Scientist: The target is a broad-specificity NMP kinase.

Target sequence: MAGLHLVGGAPGSGKSTVLPLLAAEPFAAVDFDELLEPGGRLLGTVIASPAASALWPSYNGLWARVVSLLLRAGRPVLVTCPLTPAEWAEATAGVEGLPPAEWARLDCADADRADRLSVRGWQQGRIEGALADARELRRLVDREFTTTGRSPTEVAAELARWVTGGAPGRDRPAGSRPGDHLSS

Starting binder: MKTLDEQAEDFAEEKGFTLRQQMKFFKEFPKFKDDVDDDDDDDDDERREKLIKFSRDFFRRVFFN

Structure prediction before any mutation:
């Protein structure tokens, strides 16, 4: 069965830089927000608003169904998302045929995150929010891909090896190469 | 002048909630609105104060837990 890989990452982790570099890979690499219409809308409603509060469980469930269809078609899937493993488990509780997700976090040092978001024009309170999100993910997800001190191309290659590293007939024991260390 | 929805959006923008934090904040919002609507005698200032308390309580849970 094609594998499901979920990558959590707080704002400033480098998801938007790394994800396009995976476009040519033999798996689907998508961001959780890609089902949204322009302006962050779902069926006309801005999803990050009070009016959309009832839609979030449905949106999460829609993603679970989209992922299920891709996997059934034999295509491995990587999704970058703001969810925790518990939130994904809640969203998928009623969806049959989903394999267990392998989780990783795309992360970076706090100083790098703050610098990146500051250059992006974020105010300090919003930067603090992103730092809090990152700390939560570190508690919840062990596997890390760091963007501190790494080129986007290096991180994309590591992610691609992680997604494809379980291919039948290819023996690559964990920890046999420096690059393999980052996939665990 | 502003509705409770618009005030909640302003609070989230002012505090810089991430998308994930906004998702959680607005998931709790319908129950808050039902509770405020059950108090028929609130004026606009009282409703604003209740919204501020709700929003600050959420902020403390997310940023300090």
């Amino acid at each position: 069965m094609a594998g499901l890989h979920l990558v959590g990452g707080a704002p400033g982790s480098g998801k938007s830089t790394v994800l396009p570099l995976l476009a040519a890979e033999p798996f689907a690499a998508v961001d959780f927000d890609e089902l949204l219409e322009p302006g962050g809308r779902l069926l006309g409603t801005v999803i990050a608003s009070p009016a959309a509060s009832a839609l979030w469980p449905s949106y999460n469930g829609l993603w679970a169904r989209v992922v299920s269809l891709l996997l059934r078609a034999g295509r491995p899937v990587l999704v970058t998302c703001p969810l925790t493993p518990a939130e994904w488990a809640e969203a998928t509780a009623g969806v049959e045929g989903l394999p267990p997700a392998e989780w990783a976090r795309l992360d970076c040092a706090d100083a790098d995150r703050a610098d990146r978001l500051s250059v992006r024009g974020w105010q300090q309170g919003r930067i603090e929010g992103a730092l809090a999100d990152a700390r939560e993910l570190r508690r919840l997800v062990d596997r890390e891909f760091t963007t501190t001190g790494r080129s986007p191309t290096e991180v994309a290659a590591e992610l691609a090896r992680w997604v494809t590293g379980g291919a039948p007939g290819r023996d690559r024991p964990a920890g046999s190469r420096p690059g393999d260390h980052l996939s665990s | 002048m502003k509705t409770l929805d618009e005030q909640a959006e302003d609070f989230a923008e002012e505090k810089g909630f991430t998308l994930r934090q906004q998702m959680k904040f607005f998931k709790e919002f319908p129950k808050f609105k039902d509770d405020v609507d059950d108090d028929d005698d609130d004026d606009d200032d009282e409703r604003r104060e209740k919204l501020i308390k709700f929003s600050r309580d959420f902020f403390r849970r997310v940023f300090f837990n």

Colleague: The structures and binding outcomes discussed here are computed predictions, not measurements.

Scientist: What would you expect the binder swaps Asp5Trp and Gln21Asn to do to binding?

Colleague: Probably weaken it. They sit in helices 1 and 2, but neither this candidate nor the starting binder is placed reliably on the target, so contacts can't explain why.

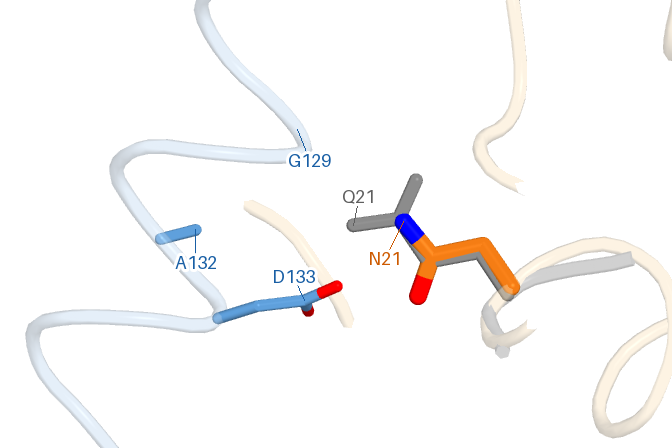
Binder swap Gln21Asn with target Gly129, Ala132 and Asp133; the old side chain is gray, the new one orange and target residues blue. Dashes in these pictures mark polar contacts in a single prediction; the text follows the consensus of the predictions, so the two can differ.

Scientist: Do Glu9Ser in helix 1, plus Gln21Asn and Met23Lys in helix 2, compromise binding relative to the start?

Colleague: Yes, they are predicted to, again without a dependable pose to interpret.

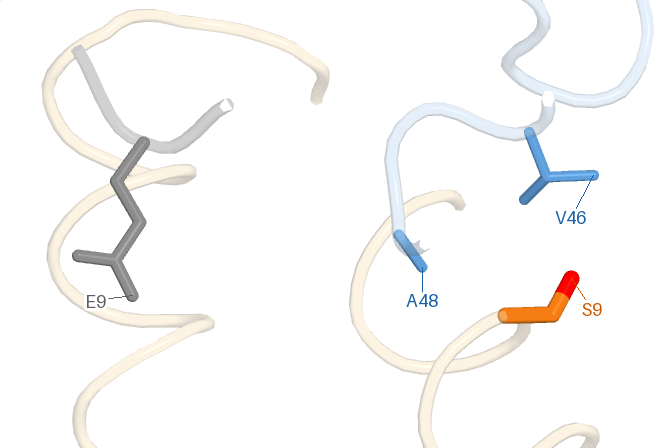
Binder swap Glu9Ser with target Val46 and Ala48, the old binder overlaid on the new pose.

Scientist: If the loop swaps Gly16Gln and Thr18Ala were the only differences, would binding remain the same?

Colleague: No, it is expected to decrease. The loop's contacts are too uncertain to suggest a reason.

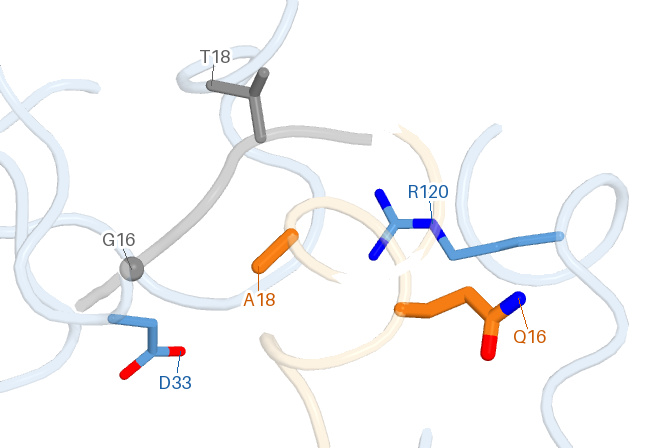
Binder swaps Gly16Gln and Thr18Ala with target Asp33 and Arg120, the old binder overlaid on the new pose.

Scientist: Do Glu9Tyr and Lys15His in helix 1, with Gln21Lys, improve binding?

Colleague: No, predicted binding is worse, and the placement stays unresolved. The starting binder remains the current lead.

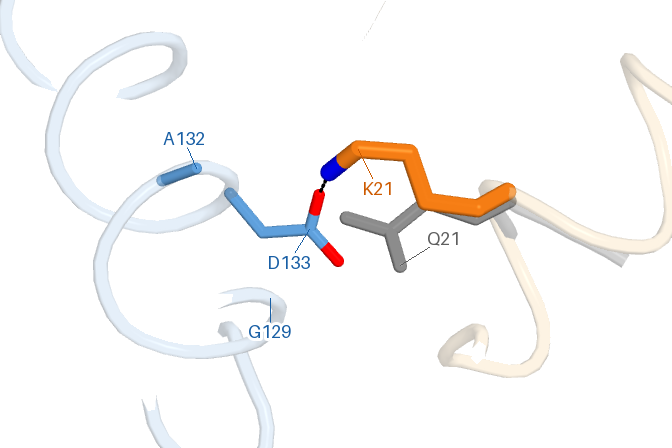
Binder swap Gln21Lys with target Gly129, Ala132 and Asp133.

Scientist: What would you expect from Lys24Arg and Asp35Glu, both in helix 2?

Colleague: Stronger predicted binding, making this the current lead. A credible pose emerges, with binder Arg24 forming a salt bridge to target Glu136, while binder Glu35 makes no lasting contact. Arginine's broad charged tip suits a carboxylate, so it may be the contributor, though neither swap is tested alone.

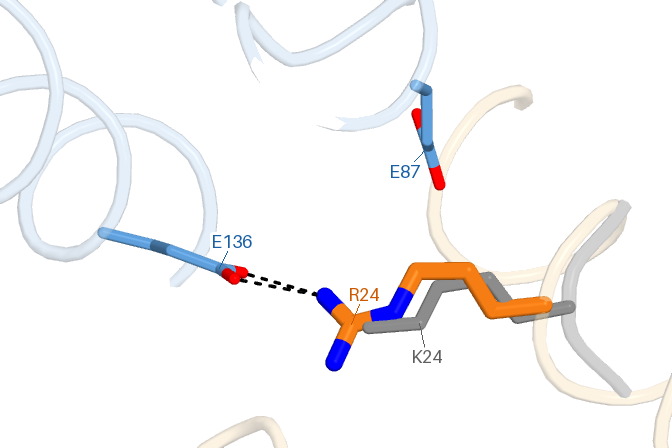
Binder swap Lys24Arg with target Glu87 and Glu136.

Scientist: Do Arg20Lys, Val62Asn and Asn65Glu compromise binding relative to the current lead?

Colleague: Yes, severely in the prediction, and the pose becomes uncertain. In the lead, helix 2's Arg20 rests against target Pro82, forms salt bridges with Asp133 and Glu136, and hydrogen-bonds to Asp133's backbone. Lysine keeps the charge but may not span that network. The other swaps could also matter: the binder's terminal Asn65 has a backbone hydrogen bond to target Arg139, although helix 3's Val62 has no persistent contact.

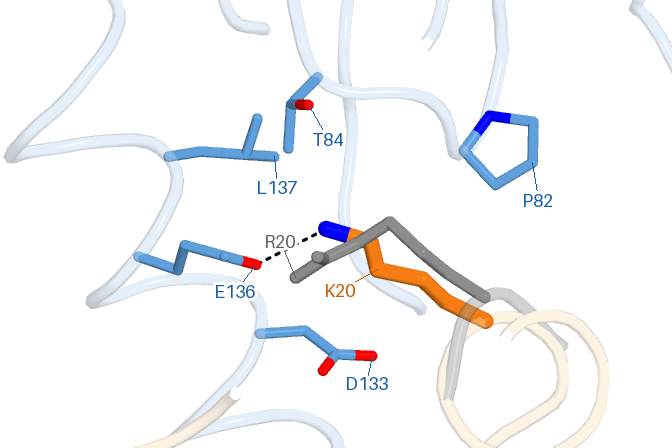
Binder swap Arg20Lys with target Pro82, Thr84, Asp133, Glu136 and Leu137.

Scientist: With only Glu9Gln and Met23Ile, would binding stay the same?

Colleague: No, modelled binding increases, and both carry forward. Before and after, binder position 9 lies against target Pro50, and position 23 against target Trp56 and Pro82. Removing a charge and adding a branched hydrophobic side chain may suit these nonpolar surfaces, but the unchanged partners don't settle it.

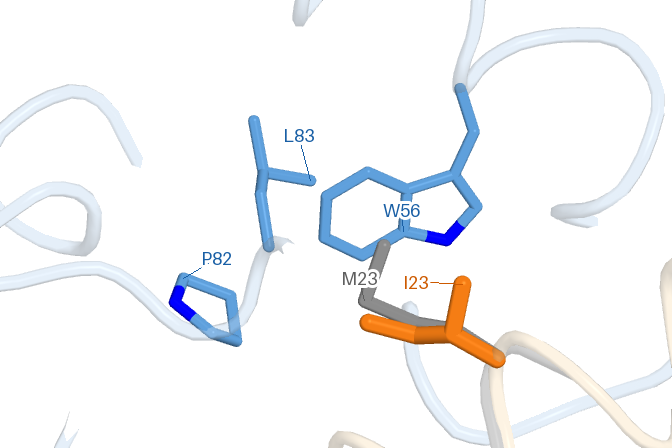
Binder swap Met23Ile with target Trp56, Pro82 and Leu83.

Scientist: Do Gln9Trp, Gly16Glu and Thr18Asn improve binding?

Colleague: No, predicted binding is far worse, with no trustworthy pose. In the lead, binder Gln9 meets target Pro50, and binder Gly16 grazes target Gly125, Arg126 and Gly129. Binder Thr18 nestles against target Pro11, Ala130 and Asp133, hydrogen-bonding to the last. Added bulk or an altered loop shape might spoil that fit.

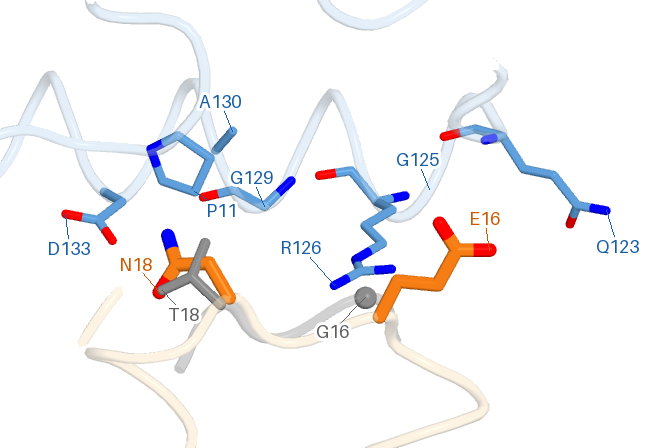
Binder swaps Thr18Asn and Gly16Glu overlaid on the earlier pose, with target Pro11, Gly125, Arg126, Gly129, Ala130 and Asp133.

Scientist: What would you expect Pro30Ala to do, if anything?

Colleague: Strengthen predicted binding greatly, giving a new current lead. Either residue only brushes target Ser53, but binder Leu19 gains packing against target Pro82. Proline lacks the backbone hydrogen a helix normally uses, so alanine plausibly lets helix 2 form and seat better.

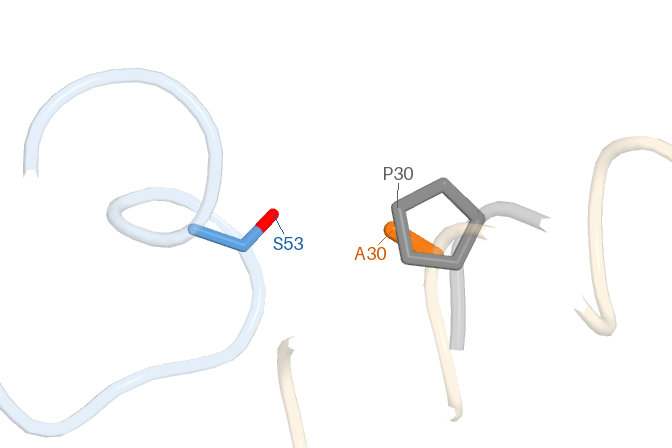
Binder swap Pro30Ala with target Ser53.

Scientist: Do Lys15His, Arg20Phe and Phe26Trp compromise binding?

Colleague: Yes, computed binding falls. Binder Phe20 covers much the same patch as arginine, but loses the salt bridges to target Asp133 and Glu136 and the lead's hydrogen bond to target Pro82's backbone. In helix 2, Trp26 keeps target Ser49 and Pro50 but loses Ala48, while binder position 15 still skims target Gly125. The losses may outweigh new contacts from binder Thr18 and Gln21 to target Gly129 and Asp133, respectively.

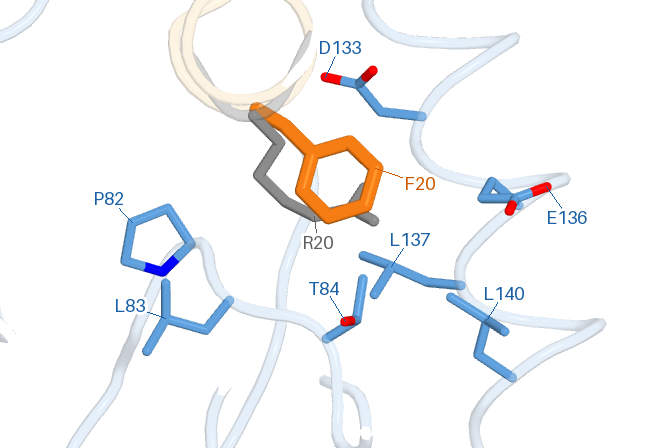
Binder swap Arg20Phe with target Pro82, Thr84, Asp133, Glu136 and Leu137.

Scientist: If Val62Leu and Asn65Trp were the only differences, would binding remain the same?

Colleague: No, it is predicted to drop sharply. Binder position 62 still just reaches target Ala132, and Trp65 lies against target Arg135 and Arg139. Meanwhile, binder Phe63 gains target Ala132 but loses its packing on Gly129 and its backbone hydrogen bond to Arg135. The larger neighbours may push it out of a better position.

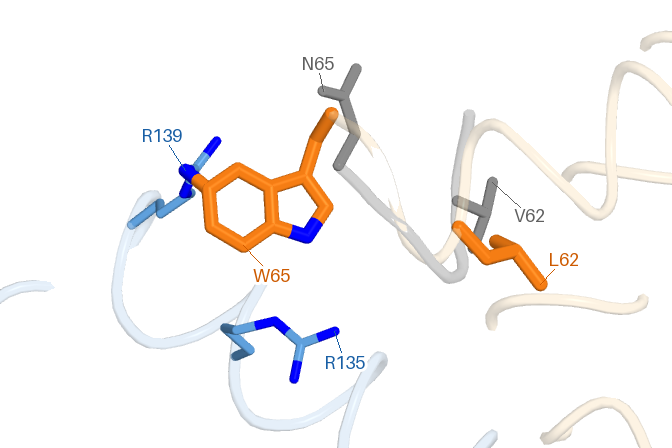
Binder swaps Asn65Trp and Val62Leu with target Arg135 and Arg139.

Scientist: Do Arg20Phe, Gln21Val and Phe26Thr improve binding?

Colleague: No, this candidate is predicted to bind far worse and has no settled placement. The swaps remove Arg20's charge, the Gln21 amide that hydrogen-bonds to target Gly129's backbone, and the Phe26 ring that covers target Ala48, Ser49 and Pro50. Any of these losses could contribute.

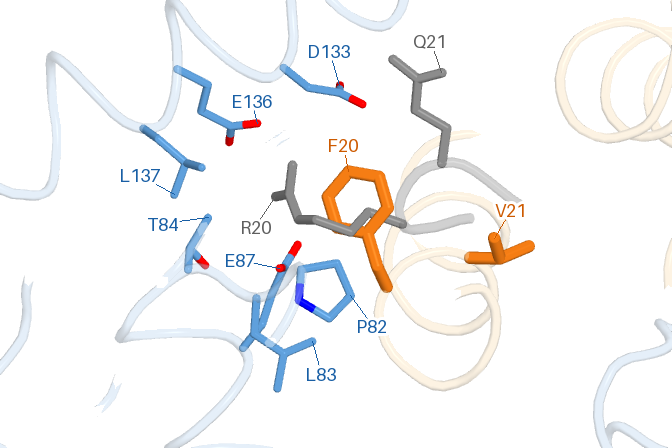
Binder swaps Arg20Phe and Gln21Val with target Pro82, Thr84, Asp133, Glu136 and Leu137.

Scientist: What would you expect Glu13Asp and Arg47Lys to do to binding?

Colleague: Probably nothing much, so the current lead stays. These positions, in helices 1 and 3, keep their charges and make no stable target contact before or after.

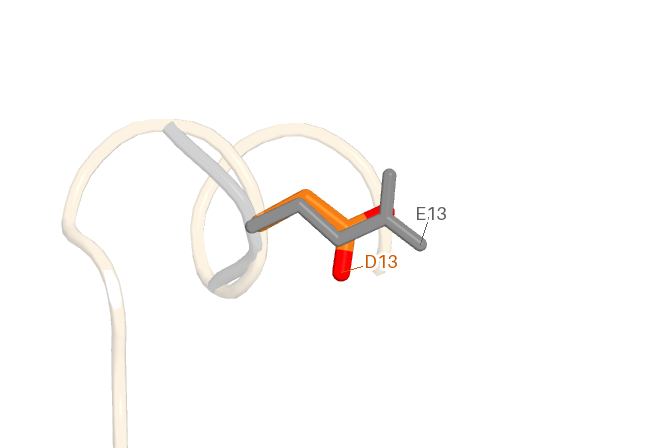
Binder swap Glu13Asp, with no target residue close enough to draw.

Scientist: Do Lys in place of Arg at position 24, Arg24Lys, and helix 3's Phe63Trp compromise binding?

Colleague: Yes, according to the prediction. Yet binder Lys24 keeps the salt bridge to target Glu136, and Trp63 keeps both the packing on target Glu128 and Gly129 and the backbone hydrogen bond to Arg135. The contacts leave this decline unexplained.

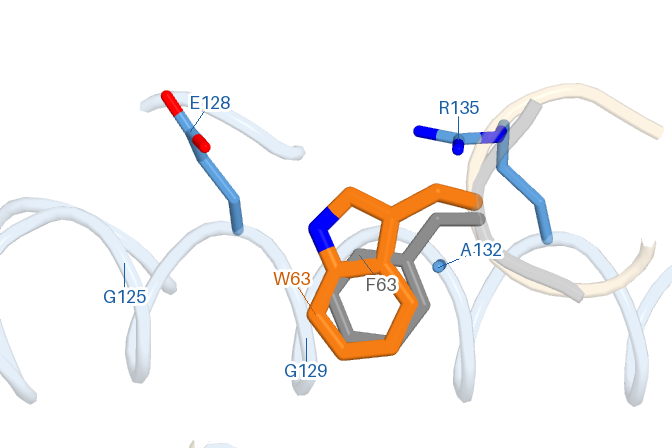
Binder swap Phe63Trp with target Gly125, Glu128, Gly129, Ala132 and Arg135.

Scientist: With only Gln22Lys, Asp43Ser and Ile52Leu, would binding stay the same?

Colleague: No, it is expected to increase, and this becomes the current lead. Helix 2's position 22 still only grazes target Ala48, while loop position 43 and helix 3's position 52 make no consistent contact. An effect on the binder's fold or overall charge is possible, but these contacts offer no explanation.

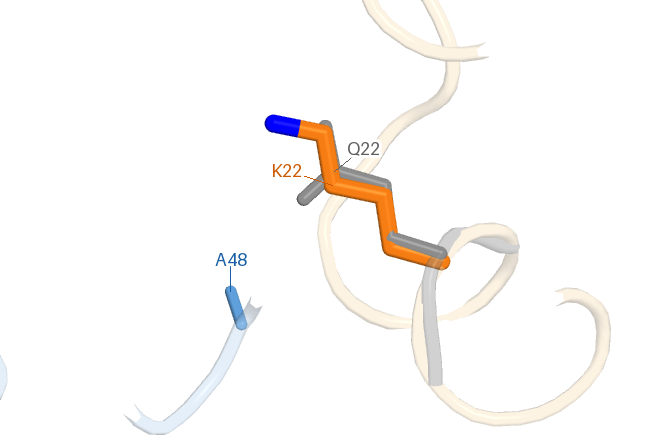
Binder swap Gln22Lys with target Ala48.

Scientist: Does Thr18Trp improve binding?

Colleague: No, predicted binding is much worse, and the pose is no longer reliable. Binder Thr18 fits against target Pro11 and Asp133 and hydrogen-bonds to the latter. Tryptophan lacks its hydroxyl and is probably too large for that space.

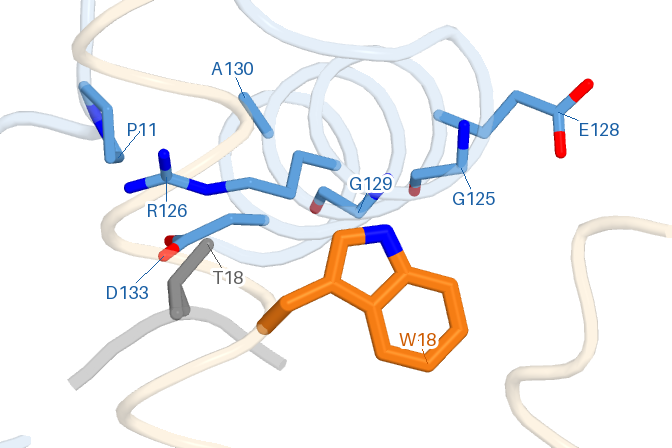
Binder swap Thr18Trp overlaid on the earlier pose, with target Pro11, Gly129, Ala130 and Asp133.

Scientist: Which candidate is best overall?

Colleague: The one carrying Glu9Gln, Gln22Lys, Met23Ile, Lys24Arg, Pro30Ala, Asp35Glu, Asp43Ser and Ile52Leu. It has a confidently modelled interface and is predicted to bind far better than the start.

Its sequence: MKTLDEQAQDFAEEKGFTLRQKIRFFKEFAKFKDEVDDDDDDSDDERREKLLKFSRDFFRRVFFN

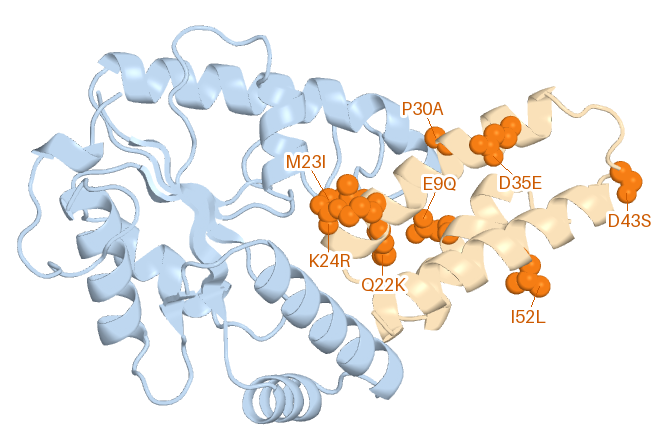
The final complex, with the target pale blue, the binder pale orange and side chains that differ from the start as orange spheres.

Scientist: What does this target want from a binder?

Colleague: The predictions favor a proline-free helix 2 presenting positive side chains to the target's acidic residues. Binder Arg20 pairs with target Asp133 and Glu136, and binder Lys27 with target Glu90. In the final complex, binder Arg24 pairs with target Glu87 instead of Glu136 and hydrogen-bonds to target Pro82's backbone.

They also favor nonpolar packing alongside those charges: aliphatic binder Leu19 and Ile23 around target Ala48, Trp56 and Pro82, and aromatic binder Phe26 and Phe29 at target Pro50, which binder Asp5 and Gln9 also touch. A small, polar binder Thr18 suits target Asp133, and binder Gln21's amide suits target Gly129's backbone. At the binder's tail, Phe63 lies on target Glu128 and Gly129, and the backbone hydrogen-bonds to target Arg135 and Arg139.

The clearest thing the predictions disfavor is tryptophan's bulk at binder position 18. Replacing binder Arg20, Gln21 or Phe26, or enlarging the tail's side chains, also looks unfavorable, though that evidence comes only from combined swaps.